The target is a DUF5611 domain-containing protein from Archaea: MRNYEVKRGHGKTLEKGGLRKRLAEVFDGVSDKGDWHVASYGALQQVTVRMVSKTEIELDSQLDTTASLEVATDTHKRFNKFLEIVTGFTAKQRNTRAKAKAKAEAKAAAAQENGD

The starting binder is a 120-residue nanobody: EVQLVESGGGLVQAGGSLRLSCAASGFTFSIVLMYWYRQAPGKEREWVAAINSNGSTIYADSVKGRFTISRDNSKNTVYLQMNSLKPEDTAVYYCNVFVATPDNTFYDYWGQGTQVTVSS

Modelled complex:
């Protein structure tokens, strides 16, 4: 399970079925399970995604590690494109922001542990 | 901590060759797919080549026959041998991997890139 930050203001494009629409534009076989949208494509046997808030999506993926290199590479390219479309961040921006968030969370966790 | 560090870029005349390296750490290198991408000024980042754990390779049509991706699992390093370089190959070259972190999240990791400039 993976949370992705959504650029402030970009979340409007995902509301009211926008996230589902973006999933359908990039992947195949879109269906719904409660708040979750479910799809597949190539080596992604299943990808599930929902809006947590206007600035955060939650995503889970099941990868077929037996897929051919061509299928796996095409899937990887599409997954990167999907993340850019729905987050509003480039891959570089997402990586930088995720590292900063993980560092901040580790610092907060250490402070809480010391306080207990 | 996952790290990818590209090197080997530089200035070269058309028809020349360069070999790029990407040193990887912080994950199990031997079992992952590794990728090269490139980004020219004002263009979207584009896929160049991929190599799987068993050494099988695929290439974008624009580089097929001129570029060779390879890996050395003992050095945790992926390479891009670039031959018969053209001005249109001018770009920042990035290595990339998609791996699970210890908290069971999958991240796409990118290096900082290495500049390749091909003069006519």
């Amino acid at each position: 399970m993976r949370n992705y930050e959504v650029k402030r203001g970009h979340g409007k494009t995902l509301e009211k079925g926008g996230l589902r629409k973006r999933l359908a534009e990039v992947f195949d076989g879109v269906s719904d399970k409660g708040d979750w949208h479910v799809a597949s494509y190539g080596a992604l046997q299943q990808v599930t995604v929902r809006m947590v808030s206007k600035t955060e999506i939650e995503l889970d993926s099941q990868l077929d590690t037996t897929a051919s290199l061509e299928v796996a590479t095409d899937t990887h390219k599409r997954f990167n494109k999907f993340l850019e479309i729905v987050t509003g961040f480039t891959a570089k921006q997402r990586n930088t922001r995720a590292k900063a968030k993980a560092k901040a969370e580790a610092k907060a966790a250490a402070a809480q542990e010391n306080g207990d | 901590e996952v790290q990818l560090v590209e090197s080997g870029g530089g200035l070269v005349q058309a028809g020349g060759s360069l070999r790029l390296s990407c040193a990887a750490s912080g994950f199990t290198f031997s079992i992952v797919l590794m990728y090269w991408y490139r980004q020219a000024p004002g263009k979207e980042r584009e896929w160049v080549a991929a190599i799987n754990s068993n050494g099988s390779t695929i290439y974008a049509d624009s580089v097929k026959g001129r570029f060779t991706i390879s890996r050395d699992n003992s050095k945790n390093t992926v390479y891009l041998q670039m031959n018969s370089l053209k001005p249109e190959d001018t770009a920042v070259y990035y290595c990339n991997v998609f791996v699970a972190t210890p908290d069971n999240t999958f991240y796409d990791y990118w290096g900082q890139g290495t500049q390749v400039t091909v003069s006519s």

The site spans target strands carrying R2, Y4 and L59 to L63, a loop from D64 to S68, and helical surfaces that include L69, A72, T73, H76, F79 and N80. Numbering is sequential along each chain, with no antibody scheme. Every mutation is in the binder, and each trial is compared with the parent, the best design so far. All structures and effects on binding are computed predictions, not measurements.

## Trial 1

Q: Binder Y35 rests on target T73 and H76, N52 on target L69, and T105 on target M1 and R2. Would swapping in Y35H, N52Y and T105D be an upgrade for binding?

A: No, a large predicted downgrade. The variant cannot be placed reliably on the target, so there are no contacts to explain the loss or single out a mutation.

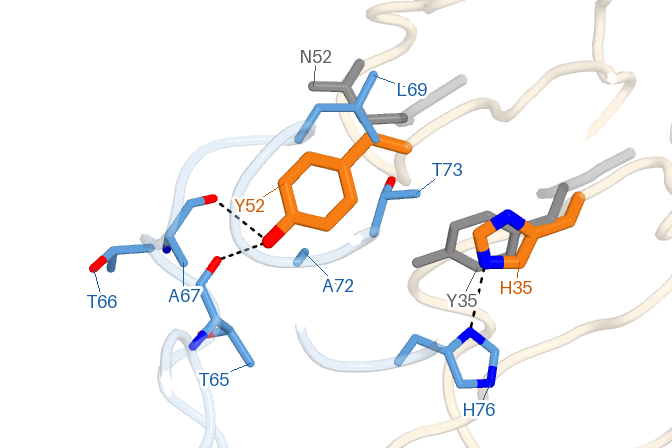
N52Y and Y35H near target L69, T73 and H76, with old side chains gray, new ones orange and target residues blue. These views use one predicted model apiece and draw its polar contacts as dashes; the text counts only contacts that most of the models share.

## Trial 2

Q: Binder L33, in CDR1, grazes target L69 and A72. How does L33A affect binding strength?

A: Predicted strength is about the same, and the parent stays. Alanine still brushes target L69, suggesting that leucine's extra bulk contributes little.

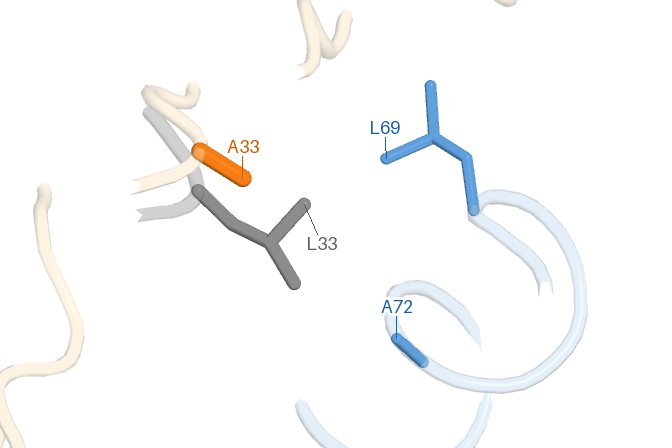
L33A beside target L69 and A72.

## Trial 3

Q: Binder N52, in CDR2, lies against target L69. Is N52R beneficial, detrimental or neutral?

A: Neutral in the prediction, so it is not kept. Arginine retains that contact and hydrogen-bonds to the target backbone at A67 and S68. Losses elsewhere, including binder F98's contact with target F79, may offset the gains.

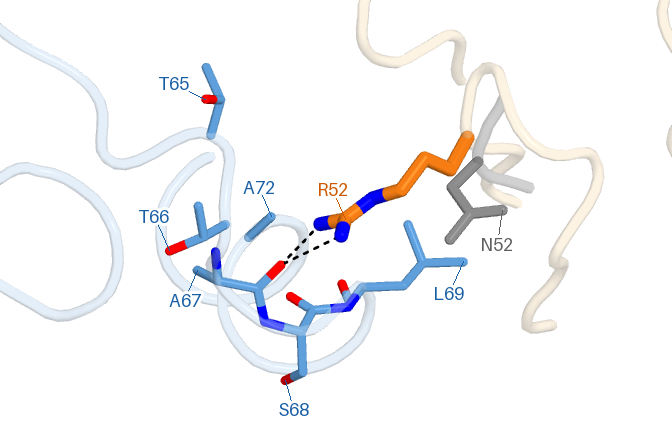
N52R with target A67, S68 and L69.

## Trial 4

Q: Binder L33 grazes target L69 and A72. In CDR3, F98 meets target H76 and F79, T105 meets target M1 and R2, and Y107 also meets R2. Is the variant with L33V, F98Y, T105N and Y107S worse at binding than the parent?

A: No, it is predicted to be better and becomes the parent. V33 settles against target L69, Y98 and S107 keep their predecessors' partners, and N105 makes only glancing contact. Binder F106's backbone hydrogen bond moves from target Y4 to S61. The loops may fit better, but no single mutation can take the credit.

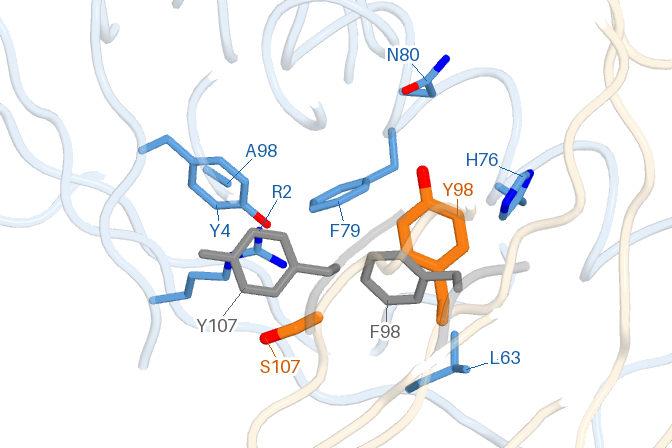
F98Y and Y107S with target R2, H76 and F79.

## Trial 5

Q: Binder Y98 touches target H76 and F79, N105 skims target M1, D60 and S61, F106 contacts target S61 and L63, and S107 meets target R2. Suppose Y98F, N105R, F106L and S107H go in. Is that an upgrade?

A: No, a computed downgrade, and the parent stands. R105 forms a salt bridge with target D60 while the other three keep their partners, so the contacts do not explain the decline.

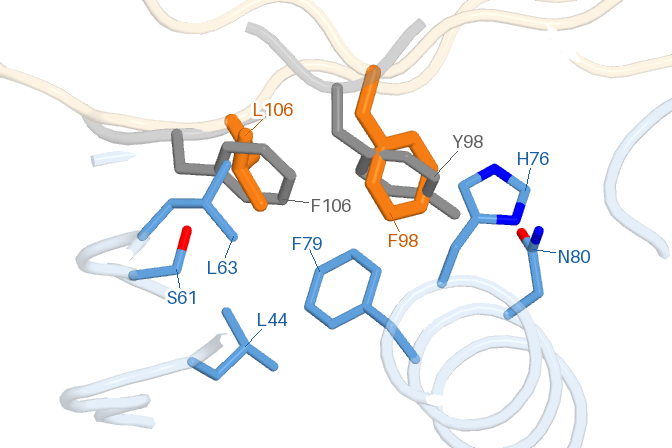
Y98F and F106L near target S61, L63, H76 and F79.

## Trial 6

Q: Binder D108, in CDR3, forms salt bridges with target R2 and R94 and hydrogen bonds with target R2 and Y4. What does D108Q do to binding strength?

A: Predicted strength decreases, so aspartate stays. Glutamine trades that network for a hydrogen bond to target N80. An uncharged amide cannot form salt bridges, which probably matters beside the target's arginines.

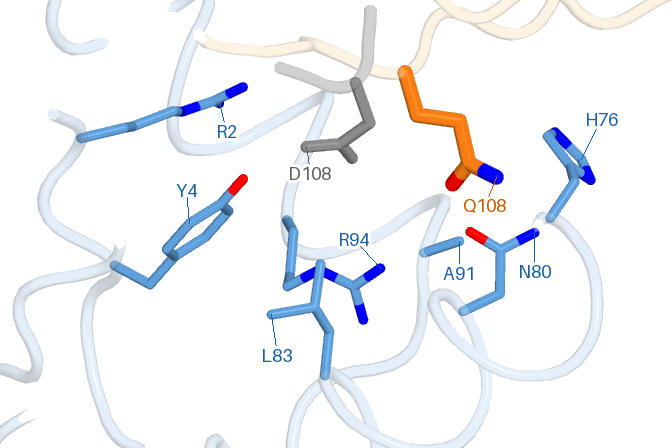
D108Q among target R2, Y4, N80 and R94.

## Trial 7

Q: Binder N54 and V99 have no stable target contact, Y98 lies on target H76 and F79, and N105 skims target M1, D60 and S61. Which label fits N54R, Y98L, V99A and N105Q together: beneficial, detrimental or neutral?

A: Beneficial, as modelled, and all four carry forward. L98 keeps both partners, so those contacts need no aromatic ring. Q105 hydrogen-bonds to the backbone of target M1, while R54 and A99 remain unengaged. Binder F106 now reaches target L44 and L59, and this added hydrophobic contact may contribute to the group's gain.

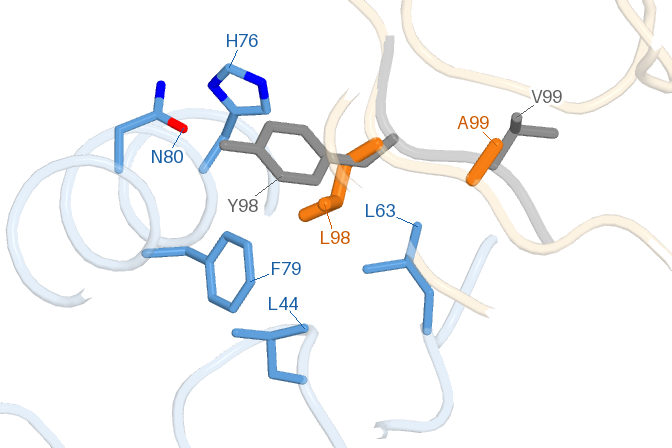
Y98L and V99A with target L63, H76 and F79.

## Trial 8

Q: Binder S56 brushes target L69, F106 nestles among target L44, L59, D60, S61 and F79, and D108 bonds with target Y4 and R94. Do S56A, F106L and D108W make binding worse?

A: Yes, far worse by prediction, and none is kept. A56 changes little, but L106 only grazes target L63. W108 lies against target H76, F79 and N80 without aspartate's polar bonds. The lost packing and lost charge are both plausible causes.

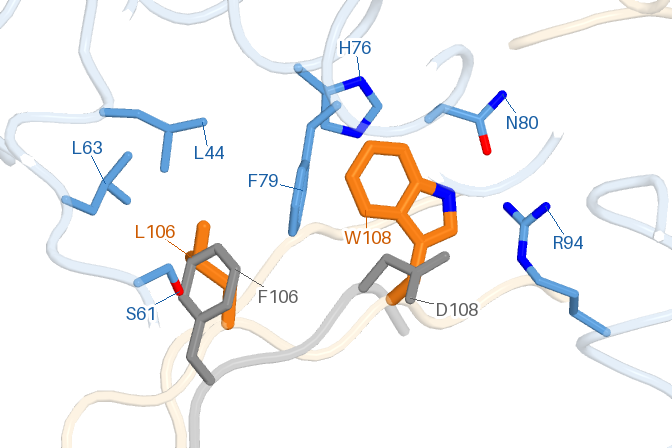
F106L and D108W with target L63, H76, F79, N80 and R94.

## Trial 9

Q: Binder T101, in CDR3, has no lasting contact with the target. Would T101D be an upgrade?

A: Yes, a predicted upgrade, and it enters the parent. D101 forms a salt bridge with target R2, and binder N104 pairs backbone to backbone with target L63. The benefit may come from the complementary charge, the way the loop settles, or both.

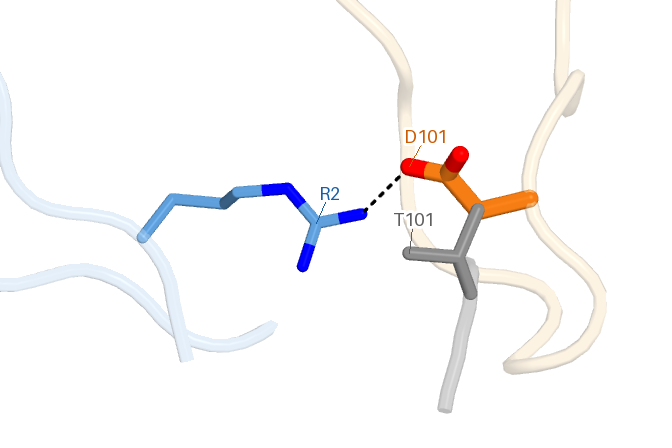
T101D beside target R2.

## Trial 10

Q: In CDR1, binder S30 and M34 have no steady target partners. F106 lies against target H76, F79, N80 and L83, with a backbone hydrogen bond to target S61. What is the impact of S30I, M34A and F106A?

A: Computed binding strength increases, making this the parent. The binder shifts its position: I30 and V32 reach target T65, and framework Y37 leaves target H76. A106 keeps the backbone bond and touches target L63 and F79, while A34 has no steady contact. Removing the bulky ring may permit the shift, though the three effects cannot be separated.

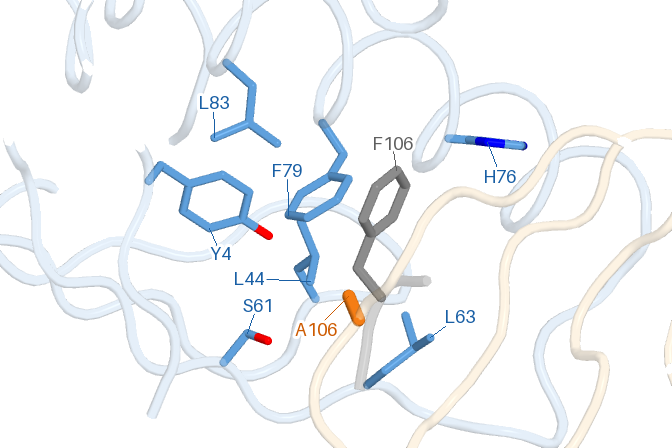
F106A with target S61, L63, H76, F79 and L83.

## Trial 11

Q: Binder Q105 hydrogen-bonds to target D60 and the backbone of target S61. Is Q105R beneficial, detrimental or neutral?

A: It is predicted to be neutral, and glutamine stays. Arginine touches target M1 and forms a salt bridge with target D60, apparently an even trade for the hydrogen bonds.

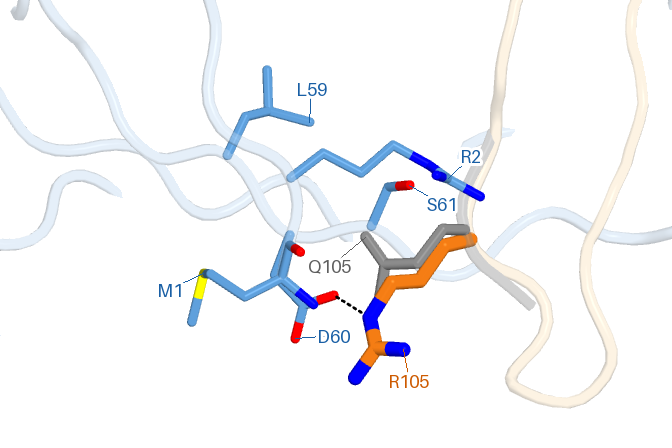
Q105R near target M1, D60 and S61.

## Trial 12

Q: Binder V32 touches target L63 and T65, Y35 covers target T73 and H76, T57 skims target L69, and A106 contacts target S61, L63 and F79. Is the variant with V32T, Y35Q, T57L and A106V worse than the parent?

A: Yes, its modelled binding is far worse, and it is dropped. T32, L57 and V106 keep their partners. Q35 preserves a hydrogen bond to target H76 but loses the ring's packing, and binder I30, V33 and N52 also lose contacts. The missing ring is one suspect, and crowding by valine is another.

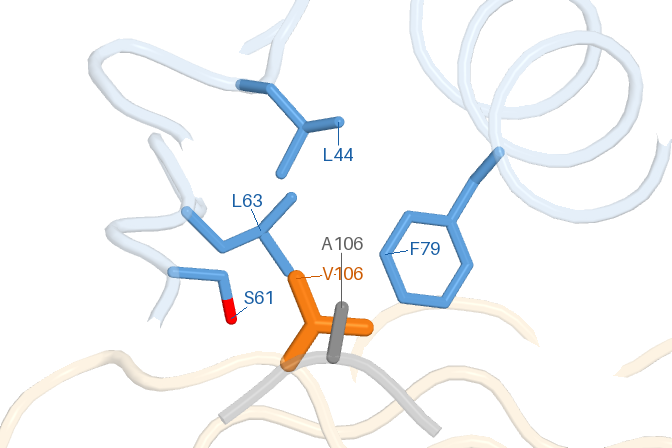
A106V among target L44, S61, L63 and F79.

## Trial 13

Q: Binder V33 sits on target A72, D101 pairs with target R2, and D108 now hydrogen-bonds to target H76 and N80. Suppose V33P, D101R and D108L are swapped in. Is that an upgrade?

A: No, a steep predicted downgrade, leaving the parent unchanged. P33 makes only faint contact, R101 finds no stable partner, and L108 touches target H76, F79 and N80 without hydrogen bonds. Removing both acidic side chains probably hurts, and proline may also disturb CDR1.

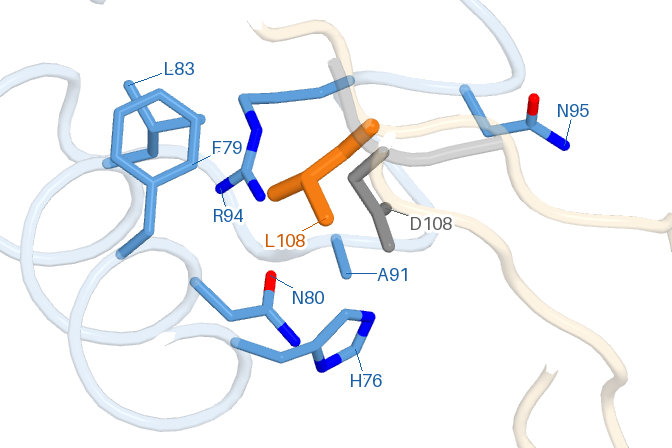
D108L with target H76, F79 and N80.

## Trial 14

Q: Binder S107 hydrogen-bonds to target R2. How does S107Y change binding strength?

A: Expected strength is essentially unaffected, so serine remains. Tyrosine leans on target R2, and binder D101 loses its salt bridge to that residue. Either new packing compensates, or the bridge itself is dispensable in this arrangement.

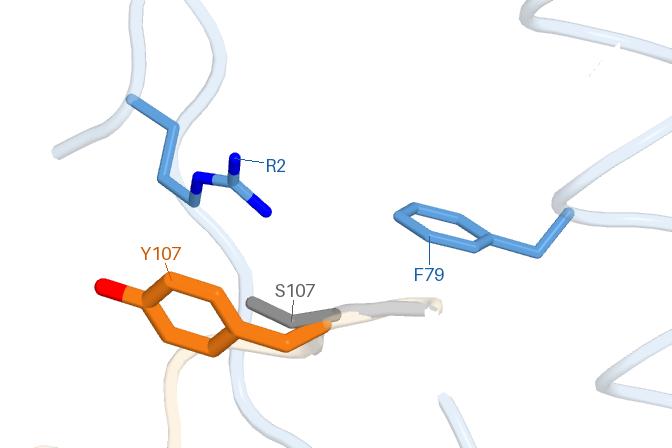
S107Y with target R2 and F79.

## Trial 15

Q: Binder I30 rests against target T65. Which label suits I30N: beneficial, detrimental or neutral?

A: Neutral, as computed, and isoleucine stays. Asparagine only brushes target T65, which suggests that close hydrophobic contact here adds little.

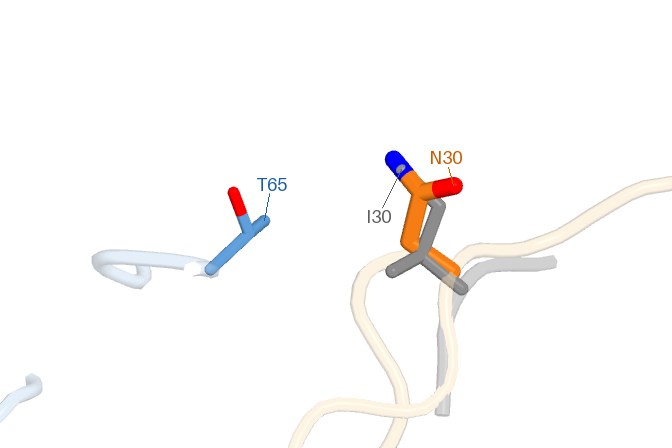
I30N beside target T65.

## Trial 16

Q: Binder V33 touches target A72, N52 contacts target L69 and the A67 backbone, and D108 bonds to target H76 and N80. Do V33Q, N52W and D108L make binding worse?

A: Yes, far worse in the prediction, and the parent stands. No reliable bound arrangement emerges, so contacts cannot explain the result. An aromatic at binder position 52 and the loss of D108 both echo earlier setbacks, but neither is isolated here.

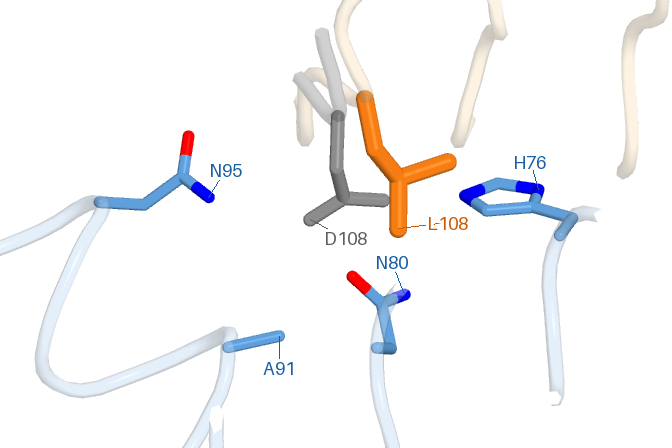
D108L laid onto the parent's pose, with target H76, N80, A91 and N95.

## What this target wants

The best design comes from trial 10, includes the mutations of trials 4, 7 and 9, and is predicted to bind far better than the start, with a confidently modelled interface.

Its sequence is: EVQLVESGGGLVQAGGSLRLSCAASGFTFIIVVAYWYRQAPGKEREWVAAINSRGSTIYADSVKGRFTISRDNSKNTVYLQMNSLKPEDTAVYYCNVLAADPDNQASDYWGQGTQVTVSS

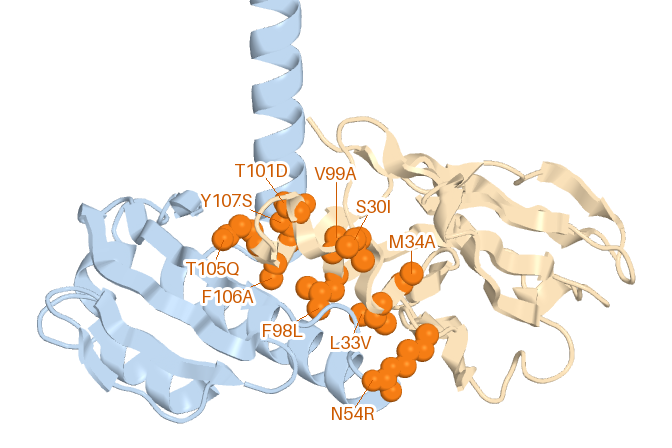
The final complex, with the target pale blue, the binder pale orange and side chains that differ from the start as orange spheres.

The predictions favor a CDR3 that makes backbone hydrogen bonds to target L63 and S61 through binder positions 104 and 106, with an aspartate on either side. Binder D108 bonds to target H76 and N80, and every variant replacing it fares worse. Binder D101, facing target R2, helps as a single mutation, although its salt bridge can be traded away.

For packing, the favored binder has L98 against target L63 and H76, a small A106 against target L63 and F79, and Y35 across target T73 and H76. Its compact V33 and N52 meet target A72 and L69 respectively. Support for these choices comes mostly from grouped mutations. Binder positions 30, 105 and 107 are more forgiving, and an extra hydrogen bond or salt bridge does not guarantee a gain.

Above all, the predictions argue against removing the binder's charge at 108. More tentatively, they disfavor replacing Y35, putting an aromatic at 52, placing proline or glutamine at 33, or using leucine or valine at 106.